The target is a DUF6455 domain-containing protein from Rhodobacterales.

Target sequence: MPIDFSVRPLGDPMHHFWLAQSMAKATGVDLVGAMQGGRIAQQDWADMITHCRGCAWAEGCAHWLDAQESGMADVPSDCVNAAVFTGLKT

Starting nanobody, numbered sequentially along the chain: EVQLVESGGGLVQPGGSLRLSCAASDYFKWDYNPGWYRQAPGKGREFVAAIMQQFMNMYADSVKGRFTISRDNSKNTVYLQMNSLRAEDTAVYYCAAAVHNEFTAYYWGQGTQVTVSS

Backbone model:
């Protein structure tokens, strides 16, 4: 079986919906408020999910998120959307 | 436990429209991000659309601009409005809801057949 470790298929969209939503909860980012307030648009949300689907750290992200209990965490640098989440924190 | 029942499938000509409905046994909450997948004969499952909260949505590129996902929480129902239908949209359409306690668990409906044929 030929394996090319430099190419990764995109993750399941609904799984990555949950990862992104959970990252926001864990780090104290109010995604709904940001969208309703115009700080992110529908296209920005779709782009975040597409970017998250390509993340090589997705399994690690899920385990990290499973250990979090509140909105007190700093955004992990391994998150491919870290700049977006950090920018939405006040 | 969420049970999902799809309806609204059928036979339609190319260019036509259908609206699929997915009724849930429990109220959809933000912990249950509902969506639609489809499977054509001999092919794998393909993502179609998903919605978070009532307005944070995503579509597969193949349906963007033609399909619209929406939800009506008062009726515990998710809809997929399908316009400008093409032969390649022929598939069994499944309603799905992701359960985020384990990040990989989904509830699935039984499916509704959509056939686009002249």
């Amino acid at each position: 079986m030929p394996i090319d470790f430099s190419v990764r298929p995109l993750g399941d969209p609904m799984h990555h919906f949950w990862l992104a939503q959970s990252m926001a909860k864990a780090t104290g980012v109010d995604l709904v408020g940001a969208m309703q307030g115009g700080r992110i648009a529908q296209q920005d949300w779709a782009d975040m999910i597409t970017h998250c689907r390509g993340c090589a750290w997705a399994e690690g992200c899920a385990h990290w998120l499973d250990a979090q209990e509140s909105g007190m965490a700093d955004v992990p640098s391994d998150c491919v959307n870290a700049a977006v989440f950090t920018g939405l924190k006040t | 436990e969420v049970q999902l029942v799809e309806s609204g499938g059928g036979l339609v000509q190319p260019g036509g429209s259908l609206r699929l409905s997915c009724a849930a046994s429990d109220y959809f909450k933000w912990d249950y991000n509902p969506g639609w997948y489809r499977q054509a004969p001999g092919k794998g499952r393909e993502f179609v659309a998903a919605i978070m909260q009532q307005f944070m949505n995503m579509y597969a590129d193949s349906v963007k601009g033609r399909f619209t996902i929406s939800r009506d929480n008062s009726k515990n129902t998710v809809y997929l409005q399908m316009n400008s239908l093409r032969a390649e949209d022929t598939a069994v359409y499944y309603c799905a809801a992701a359960v985020h306690n384990e990040f990989t668990a989904y509830y699935w409906g039984q499916g509704t057949q959509v056939t686009v044929s002249s």

Every structure and every effect on binding described here comes from computation, not from experiment.

## Step 1: Val99 and Thr104

Q: In the binder's CDR3, Val99 grazes target Trp18, and Thr104 has no lasting contact. What do p.Val99Gln and p.Thr104Tyr do together?

A: The calculation disfavors them, so the starting design stays. The variant has no reliable pose, and neither mutation can be singled out.

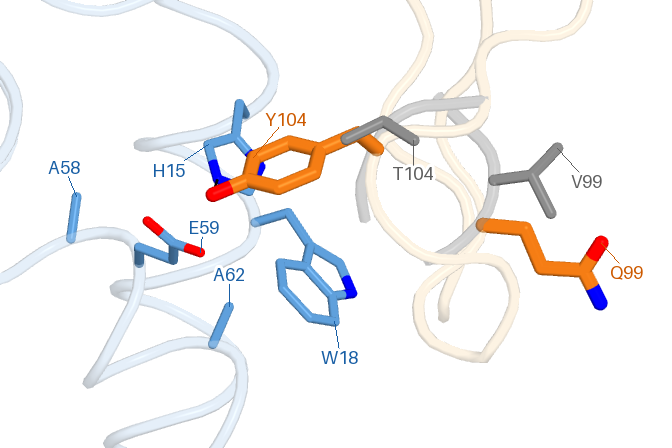
The p.Val99Gln and p.Thr104Tyr mutations near target His15, Trp18 and Ala62, with old side chains gray, new ones orange and target residues blue. In every panel, a dashed line is a polar contact in that particular model; the text counts only contacts that most of the models share.

## Step 2: Gly35

Q: CDR1 Gly35 lies just within reach of target Met14. How does p.Gly35Met fare?

A: It is predicted to destabilize the complex greatly and is dropped. No dependable pose emerges; there may be no room for a long side chain here.

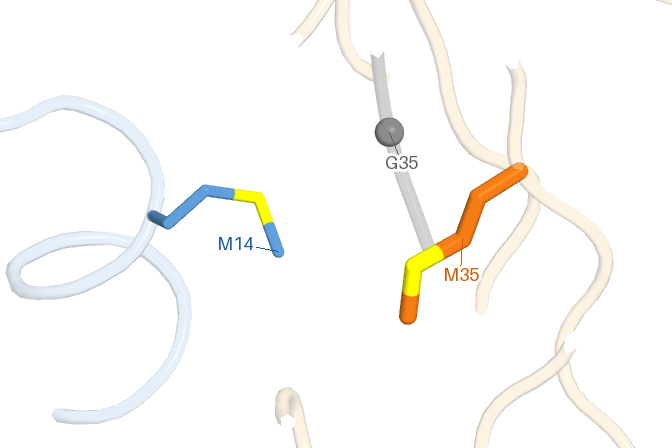
The p.Gly35Met mutation beside target Met14.

## Step 3: Met58 and His100

Q: CDR2 Met58 rests on target Phe17 and Ile49, while CDR3 His100 lies against target Trp18 and hydrogen-bonds to it. What follows from p.Met58Leu with p.His100Arg?

A: The modelled interface is about as good as before, and the starting design is retained. Leu58 keeps both contacts and adds target Ala46, whereas Arg100 only brushes Trp18. A small gain and loss may cancel.

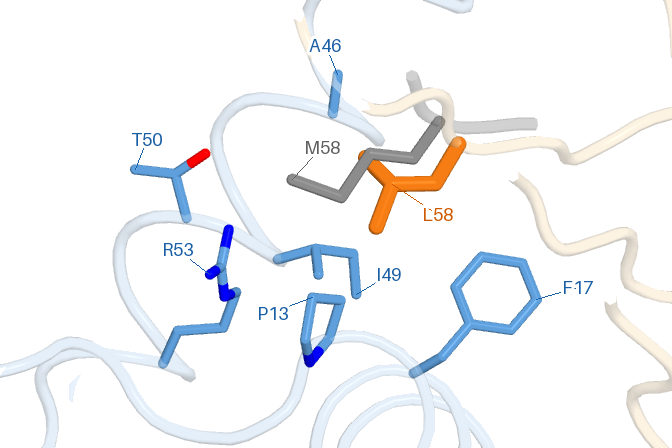
The p.Met58Leu mutation among target Phe17, Ala46 and Ile49.

## Step 4: Asp31, Met52 and Met56

Q: CDR1 Asp31 skims target Trp18 and Lys25. In CDR2, Met52 contacts target Phe17, Gln21 and Trp45, and Met56 contacts target Leu31, Val32, Met35 and Trp45. What happens with p.Asp31Thr, p.Met52His and p.Met56Glu?

A: The set is computed to be highly unfavorable and is discarded. The variant cannot be placed with confidence. Burying Glu56's charge in a hydrophobic patch is a plausible cause, though the other mutations may contribute.

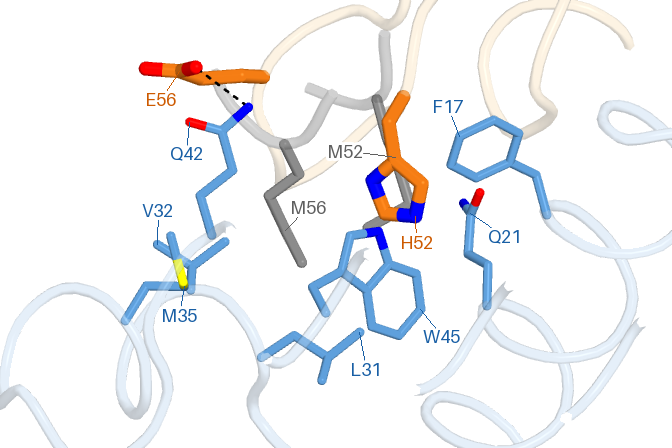
The p.Met52His and p.Met56Glu mutations near target Phe17, Val32, Met35 and Trp45.

## Step 5: Asp31

Q: Binder Asp31 makes only glancing contact with target Trp18 and Lys25. What is the effect of p.Asp31Met alone?

A: It is expected to hurt badly and is not kept. The pose becomes uncertain, which such faint contacts do not explain. Aspartate may shape CDR1 or complement the positive charge of Lys25.

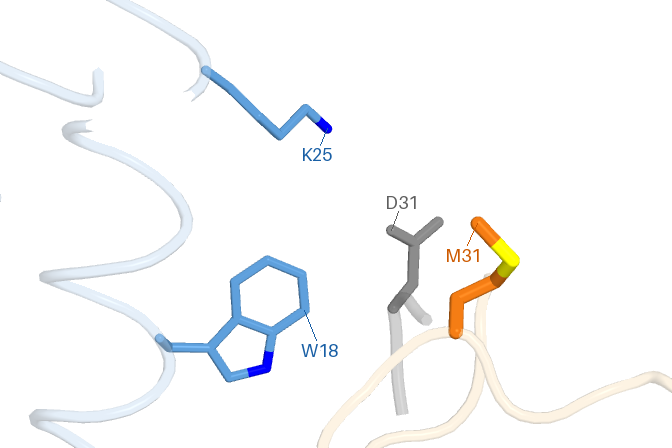
The p.Asp31Met mutation, overlaid on the earlier pose, with target Trp18 and Lys25.

## Step 6: Tyr106

Q: CDR3 Tyr106 leans on target Met14 and hydrogen-bonds to target Asp12 and the His15 backbone. What does p.Tyr106His do?

A: The modelled interface deteriorates sharply, with no trustworthy pose, and the starting design stands. Histidine's smaller, more polar ring may cover Met14 poorly.

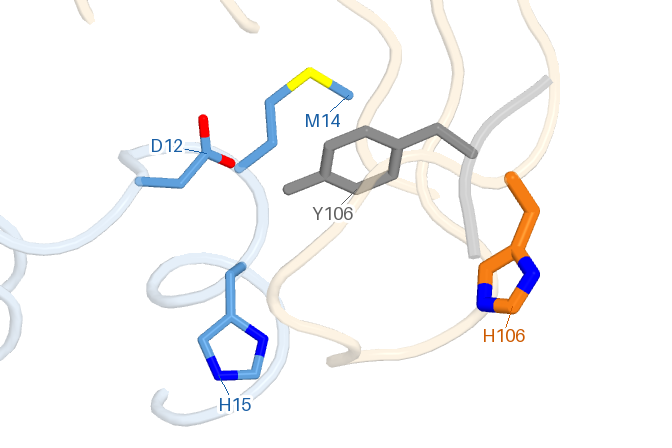
The p.Tyr106His mutation, overlaid on the earlier pose, with target Asp12, Met14 and His15.

## Step 7: Asn33, Met52 and Met56

Q: CDR1 Asn33 hydrogen-bonds to target Gln21. Binder Met52 touches target Phe17, Gln21 and Trp45, and binder Met56 touches target Leu31, Val32, Met35 and Trp45. How do p.Asn33Ile, p.Met52Asn and p.Met56Ile combine?

A: They are predicted to stabilize the complex, and all are carried forward. Ile33 packs against target Phe17, Trp18 and Gln21. Asn52 stays on Phe17 and takes over the hydrogen bond to Gln21, while Ile56 meets Phe17, Met35 and Trp45.

Binder Trp30 now reaches target Lys25, and the binder's Asp31 backbone bonds to Trp18 and Gln21, although binder Gln53 and Phe55 lose contacts. Trading polar and nonpolar roles between positions 33 and 52 may cover the aromatic surface while keeping Gln21 paired, but no mutation is isolated.

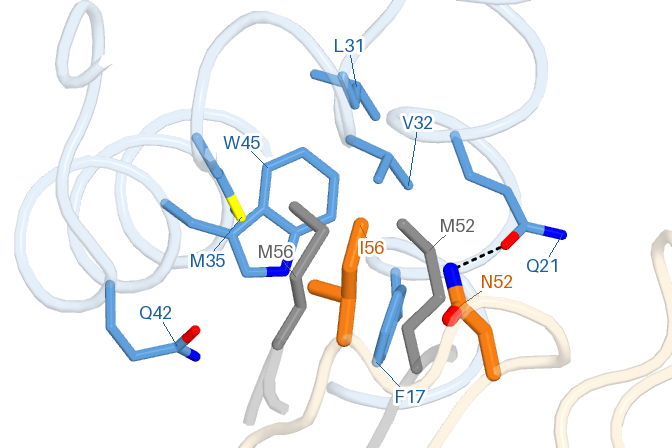
The p.Met52Asn and p.Met56Ile mutations with target Phe17, Gln21, Met35 and Trp45.

## Step 8: Ala98

Q: In the best design so far, CDR3 Ala98 contacts target Met14. What comes of p.Ala98Tyr?

A: The calculation favors it, and it is adopted. Tyr98 spans target Met14, His15 and Trp18 and hydrogen-bonds to His15. The ring probably fills space that alanine left empty, outweighing the packing lost between binder His100 and target Asp66 and between binder Thr104 and His15.

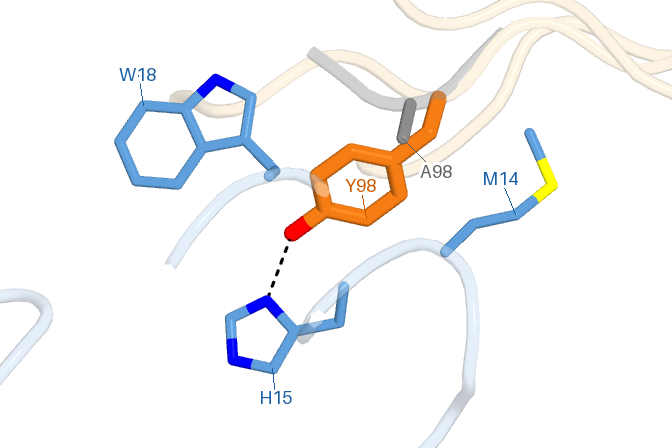
The p.Ala98Tyr mutation with target Met14, His15 and Trp18.

## Step 9: Tyr98

Q: Binder Tyr98 lies across target Met14, His15 and Trp18, bonding to His15. How does p.Tyr98Ser compare?

A: It is computed to be unfavorable, so tyrosine stays. Ser98 reaches only Met14, and new contacts from binder Phe103 to target His15 and Glu59 do not compensate. A hydroxyl without the ring seems too short for this site.

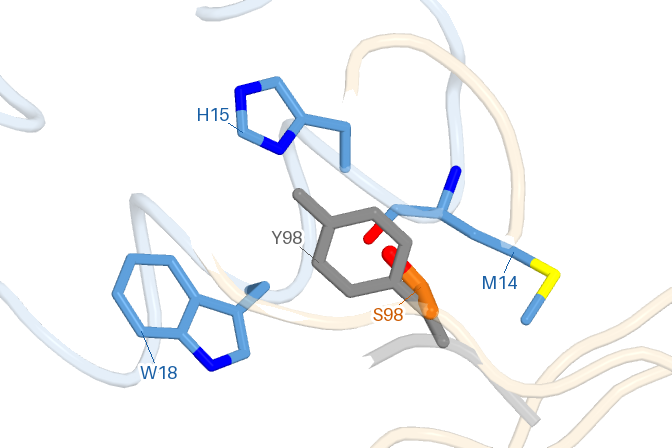
The p.Tyr98Ser mutation with target Met14, His15 and Trp18.

## Step 10: Asn57 and Tyr98

Q: CDR2 Asn57 bonds to target Gln42 through backbone and side chain, and binder Tyr98 covers target Met14, His15 and Trp18. What do p.Asn57Leu and p.Tyr98Asp bring?

A: The pair is strongly disfavored by the calculation and is set aside. Leu57 loses its bonds to Gln42. Asp98 keeps Met14 and the His15 bond but leaves Trp18, and binder Asp31 loses bonds to target Trp18 and Gln21. Either mutation could be responsible.

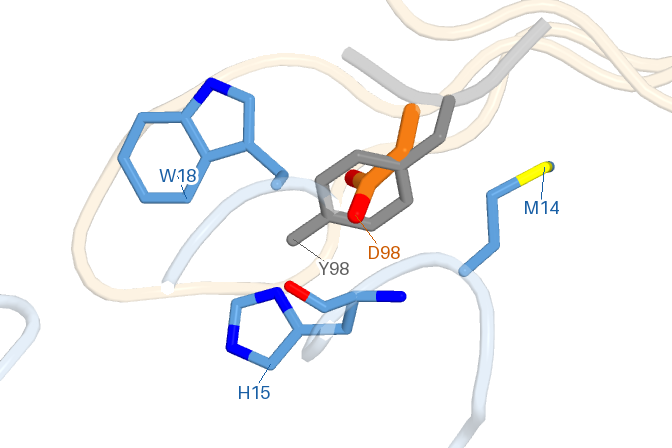
The p.Tyr98Asp mutation with target Met14, His15 and Trp18.

## Step 11: His100 and Tyr106

Q: Binder His100 now sits on target Trp18 and hydrogen-bonds to target Asp66. Binder Tyr106 touches target Asp12 and Met14, bonding to Asp12. What is the result of p.His100Arg with p.Tyr106Phe?

A: The modelled interface improves, making this the best design so far. Arg100 contacts target Trp18, Ala62 and Asp66, forming a salt bridge with Asp66. Phe106 keeps the packing without the hydrogen bond, so the hydroxyl appears dispensable.

The salt bridge is a likely, though unisolated, source of the gain. Arginine made no such bridge in step 3, so its value may depend on the surrounding residues.

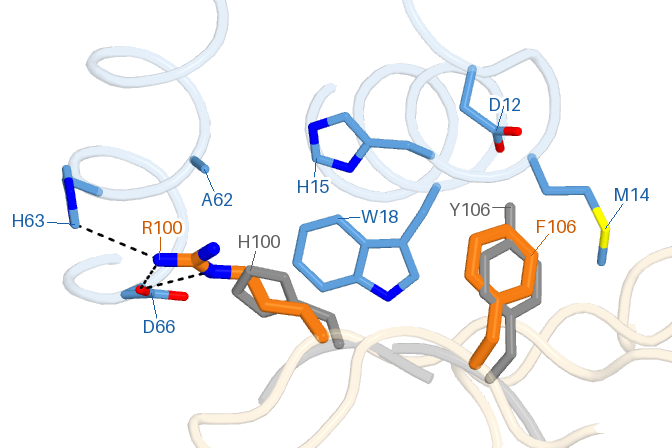
The p.His100Arg and p.Tyr106Phe mutations with target Asp12, Met14, Trp18 and Asp66.

## Step 12: Tyr98 and Phe106

Q: Binder Tyr98 engages target Met14, His15 and Trp18, and binder Phe106 rests on target Asp12 and Met14. How do p.Tyr98Gln and p.Phe106Asp fare?

A: They are expected to hurt, and both rings are retained. Gln98 touches the same residues but lacks the His15 bond. Asp106 makes no stable contact, perhaps because it is short and repelled by Asp12.

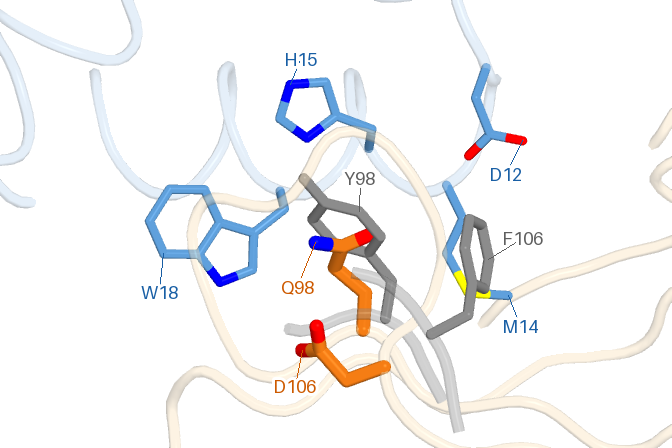
The p.Tyr98Gln and p.Phe106Asp mutations with target Asp12, Met14, His15 and Trp18.

## Step 13: Thr104

Q: Binder Thr104 has no persistent contact with the target. What does p.Thr104Tyr do by itself?

A: The computed outcome is essentially unchanged, and threonine stays. Tyr104 finds no steady partner either. This casts suspicion on p.Val99Gln in step 1, although the background differed there.

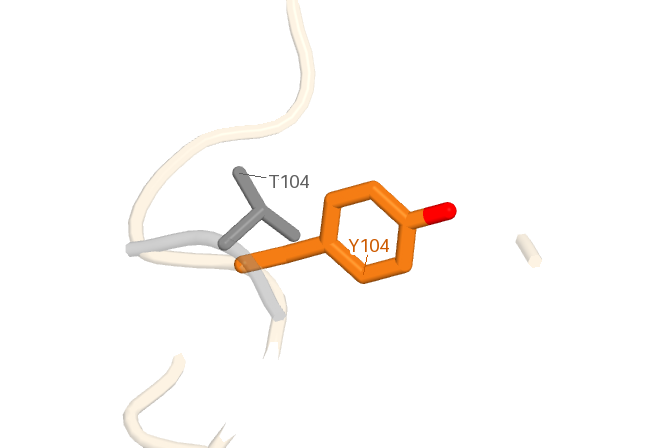
The p.Thr104Tyr mutation, with no target residue near enough to draw.

## Step 14: Ile33, Gln54 and Tyr98

Q: Binder Ile33 contacts target Met14, Phe17, Trp18 and Gln21, CDR2 Gln54 touches target Val32, and binder Tyr98 covers target Met14, His15 and Trp18. What follows from p.Ile33Thr, p.Gln54Asn and p.Tyr98Arg?

A: A large destabilization of the complex is predicted, and none is kept. Thr33 retains Phe17 and bonds to Gln21 but releases Met14 and Trp18. Arg98 also leaves Met14, while Asn54 still touches Val32. Binder Trp30 and Asp31 lose contacts too. Uncovering the target's hydrophobic center probably accounts for much of the cost.

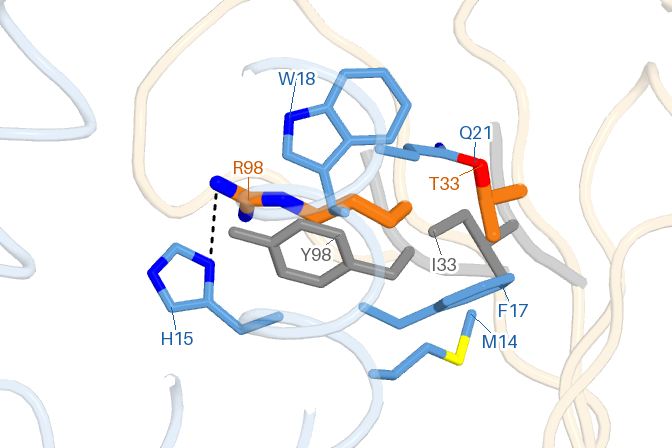
The p.Ile33Thr and p.Tyr98Arg mutations with target Met14, His15, Phe17, Trp18 and Gln21.

## Step 15: Ile33, Pro34 and Asn52

Q: Binder Ile33 sits among target Met14, Phe17, Trp18 and Gln21, and neighboring Pro34 grazes Met14. Binder Asn52 touches Phe17 and bonds to Gln21. What happens with p.Ile33Ser, p.Pro34Glu and p.Asn52Leu?

A: The modelled interface deteriorates severely, so the best design so far is unchanged. Ser33 holds only Phe17, Glu34 remains marginal, and Leu52 touches Gln21 without bonding to it. A new salt bridge from binder Asp31 to target Lys25 is not enough. Lost packing, an unpaired Gln21 and a looser CDR1 could all contribute.

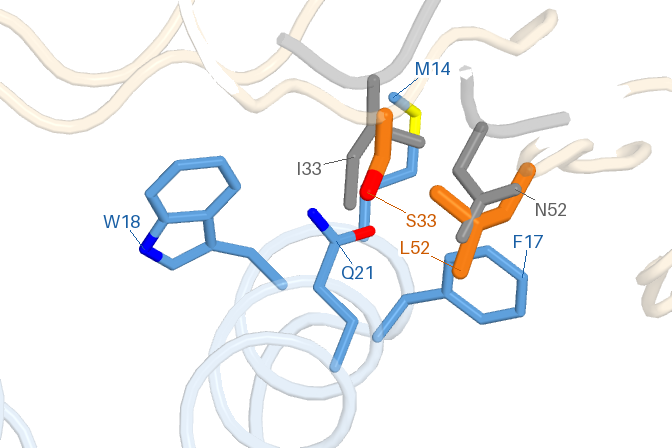
The p.Ile33Ser and p.Asn52Leu mutations with target Met14, Phe17, Trp18 and Gln21.

## Step 16: Asn57 and Met58

Q: Binder Asn57 hydrogen-bonds to target Gln42, and binder Met58 lies on target Pro13, Phe17 and Ile49. What do p.Asn57Thr and p.Met58Leu do?

A: The pair is computed to be favorable and is carried forward. Thr57 preserves the Gln42 bonds and adds a backbone bond to target Trp45, while Leu58 trades Pro13 for target Ala46. CDR2 may sit more snugly as a result. Leu58 was also part of the neutral step 3, which hints at Thr57 without isolating it.

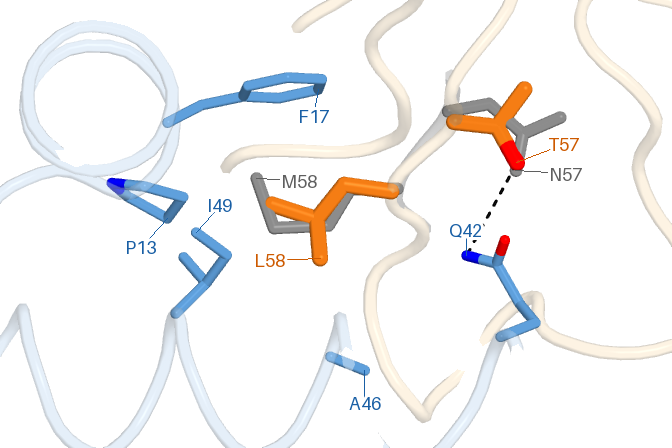
The p.Asn57Thr and p.Met58Leu mutations with target Phe17, Gln42, Ala46 and Ile49.

## What the target wants

The best design overall comes from step 16. It has a confidently modelled interface, and the calculation favors it greatly over the start. It carries p.Asn33Ile, p.Met52Asn, p.Met56Ile, p.Asn57Thr, p.Met58Leu, p.Ala98Tyr, p.His100Arg and p.Tyr106Phe.

Final sequence: EVQLVESGGGLVQPGGSLRLSCAASDYFKWDYIPGWYRQAPGKGREFVAAINQQFITLYADSVKGRFTISRDNSKNTVYLQMNSLRAEDTAVYYCAAYVRNEFTAFYWGQGTQVTVSS

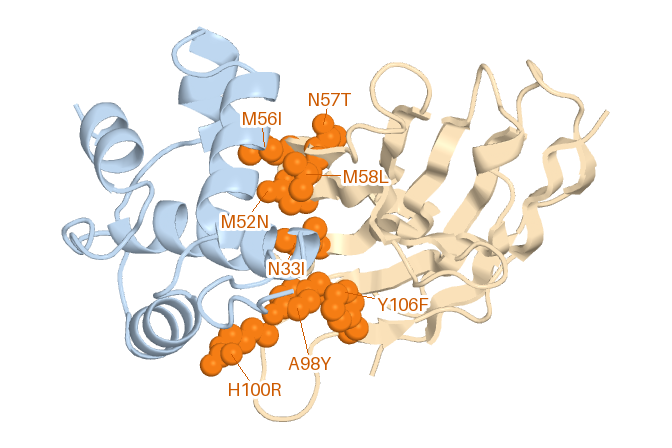
The final complex, with the target pale blue, the binder pale orange and side chains that differ from the start as orange spheres.

The predictions favor hydrophobic cover for the target's helical face around Met14, Phe17 and Trp18, supplied by binder Ile33, Tyr98 and Phe106 alongside the unchanged framework residues Tyr37 and Phe47. Tyr98, which combines a broad ring with a bond to target His15, has the clearest individual support. Aliphatic side chains suit binder position 56, against target Met35 and Trp45, and position 58, against target Ala46 and Ile49.

Around this center, the models favor matched polar partners: binder Asp31 for target Trp18 and Gln21, binder Asn52 for Gln21, binder Thr57 for target Gln42 and Trp45, and binder Arg100 for target Asp66.

They disfavor methionine at binder positions 31 and 35, serine at 98 and histidine at 106. With less certainty, because these came in combinations, they also argue against small polar residues at 33, charges at 56, 98 or 106, and leucine in place of the hydrogen-bonding side chains at 52 and 57.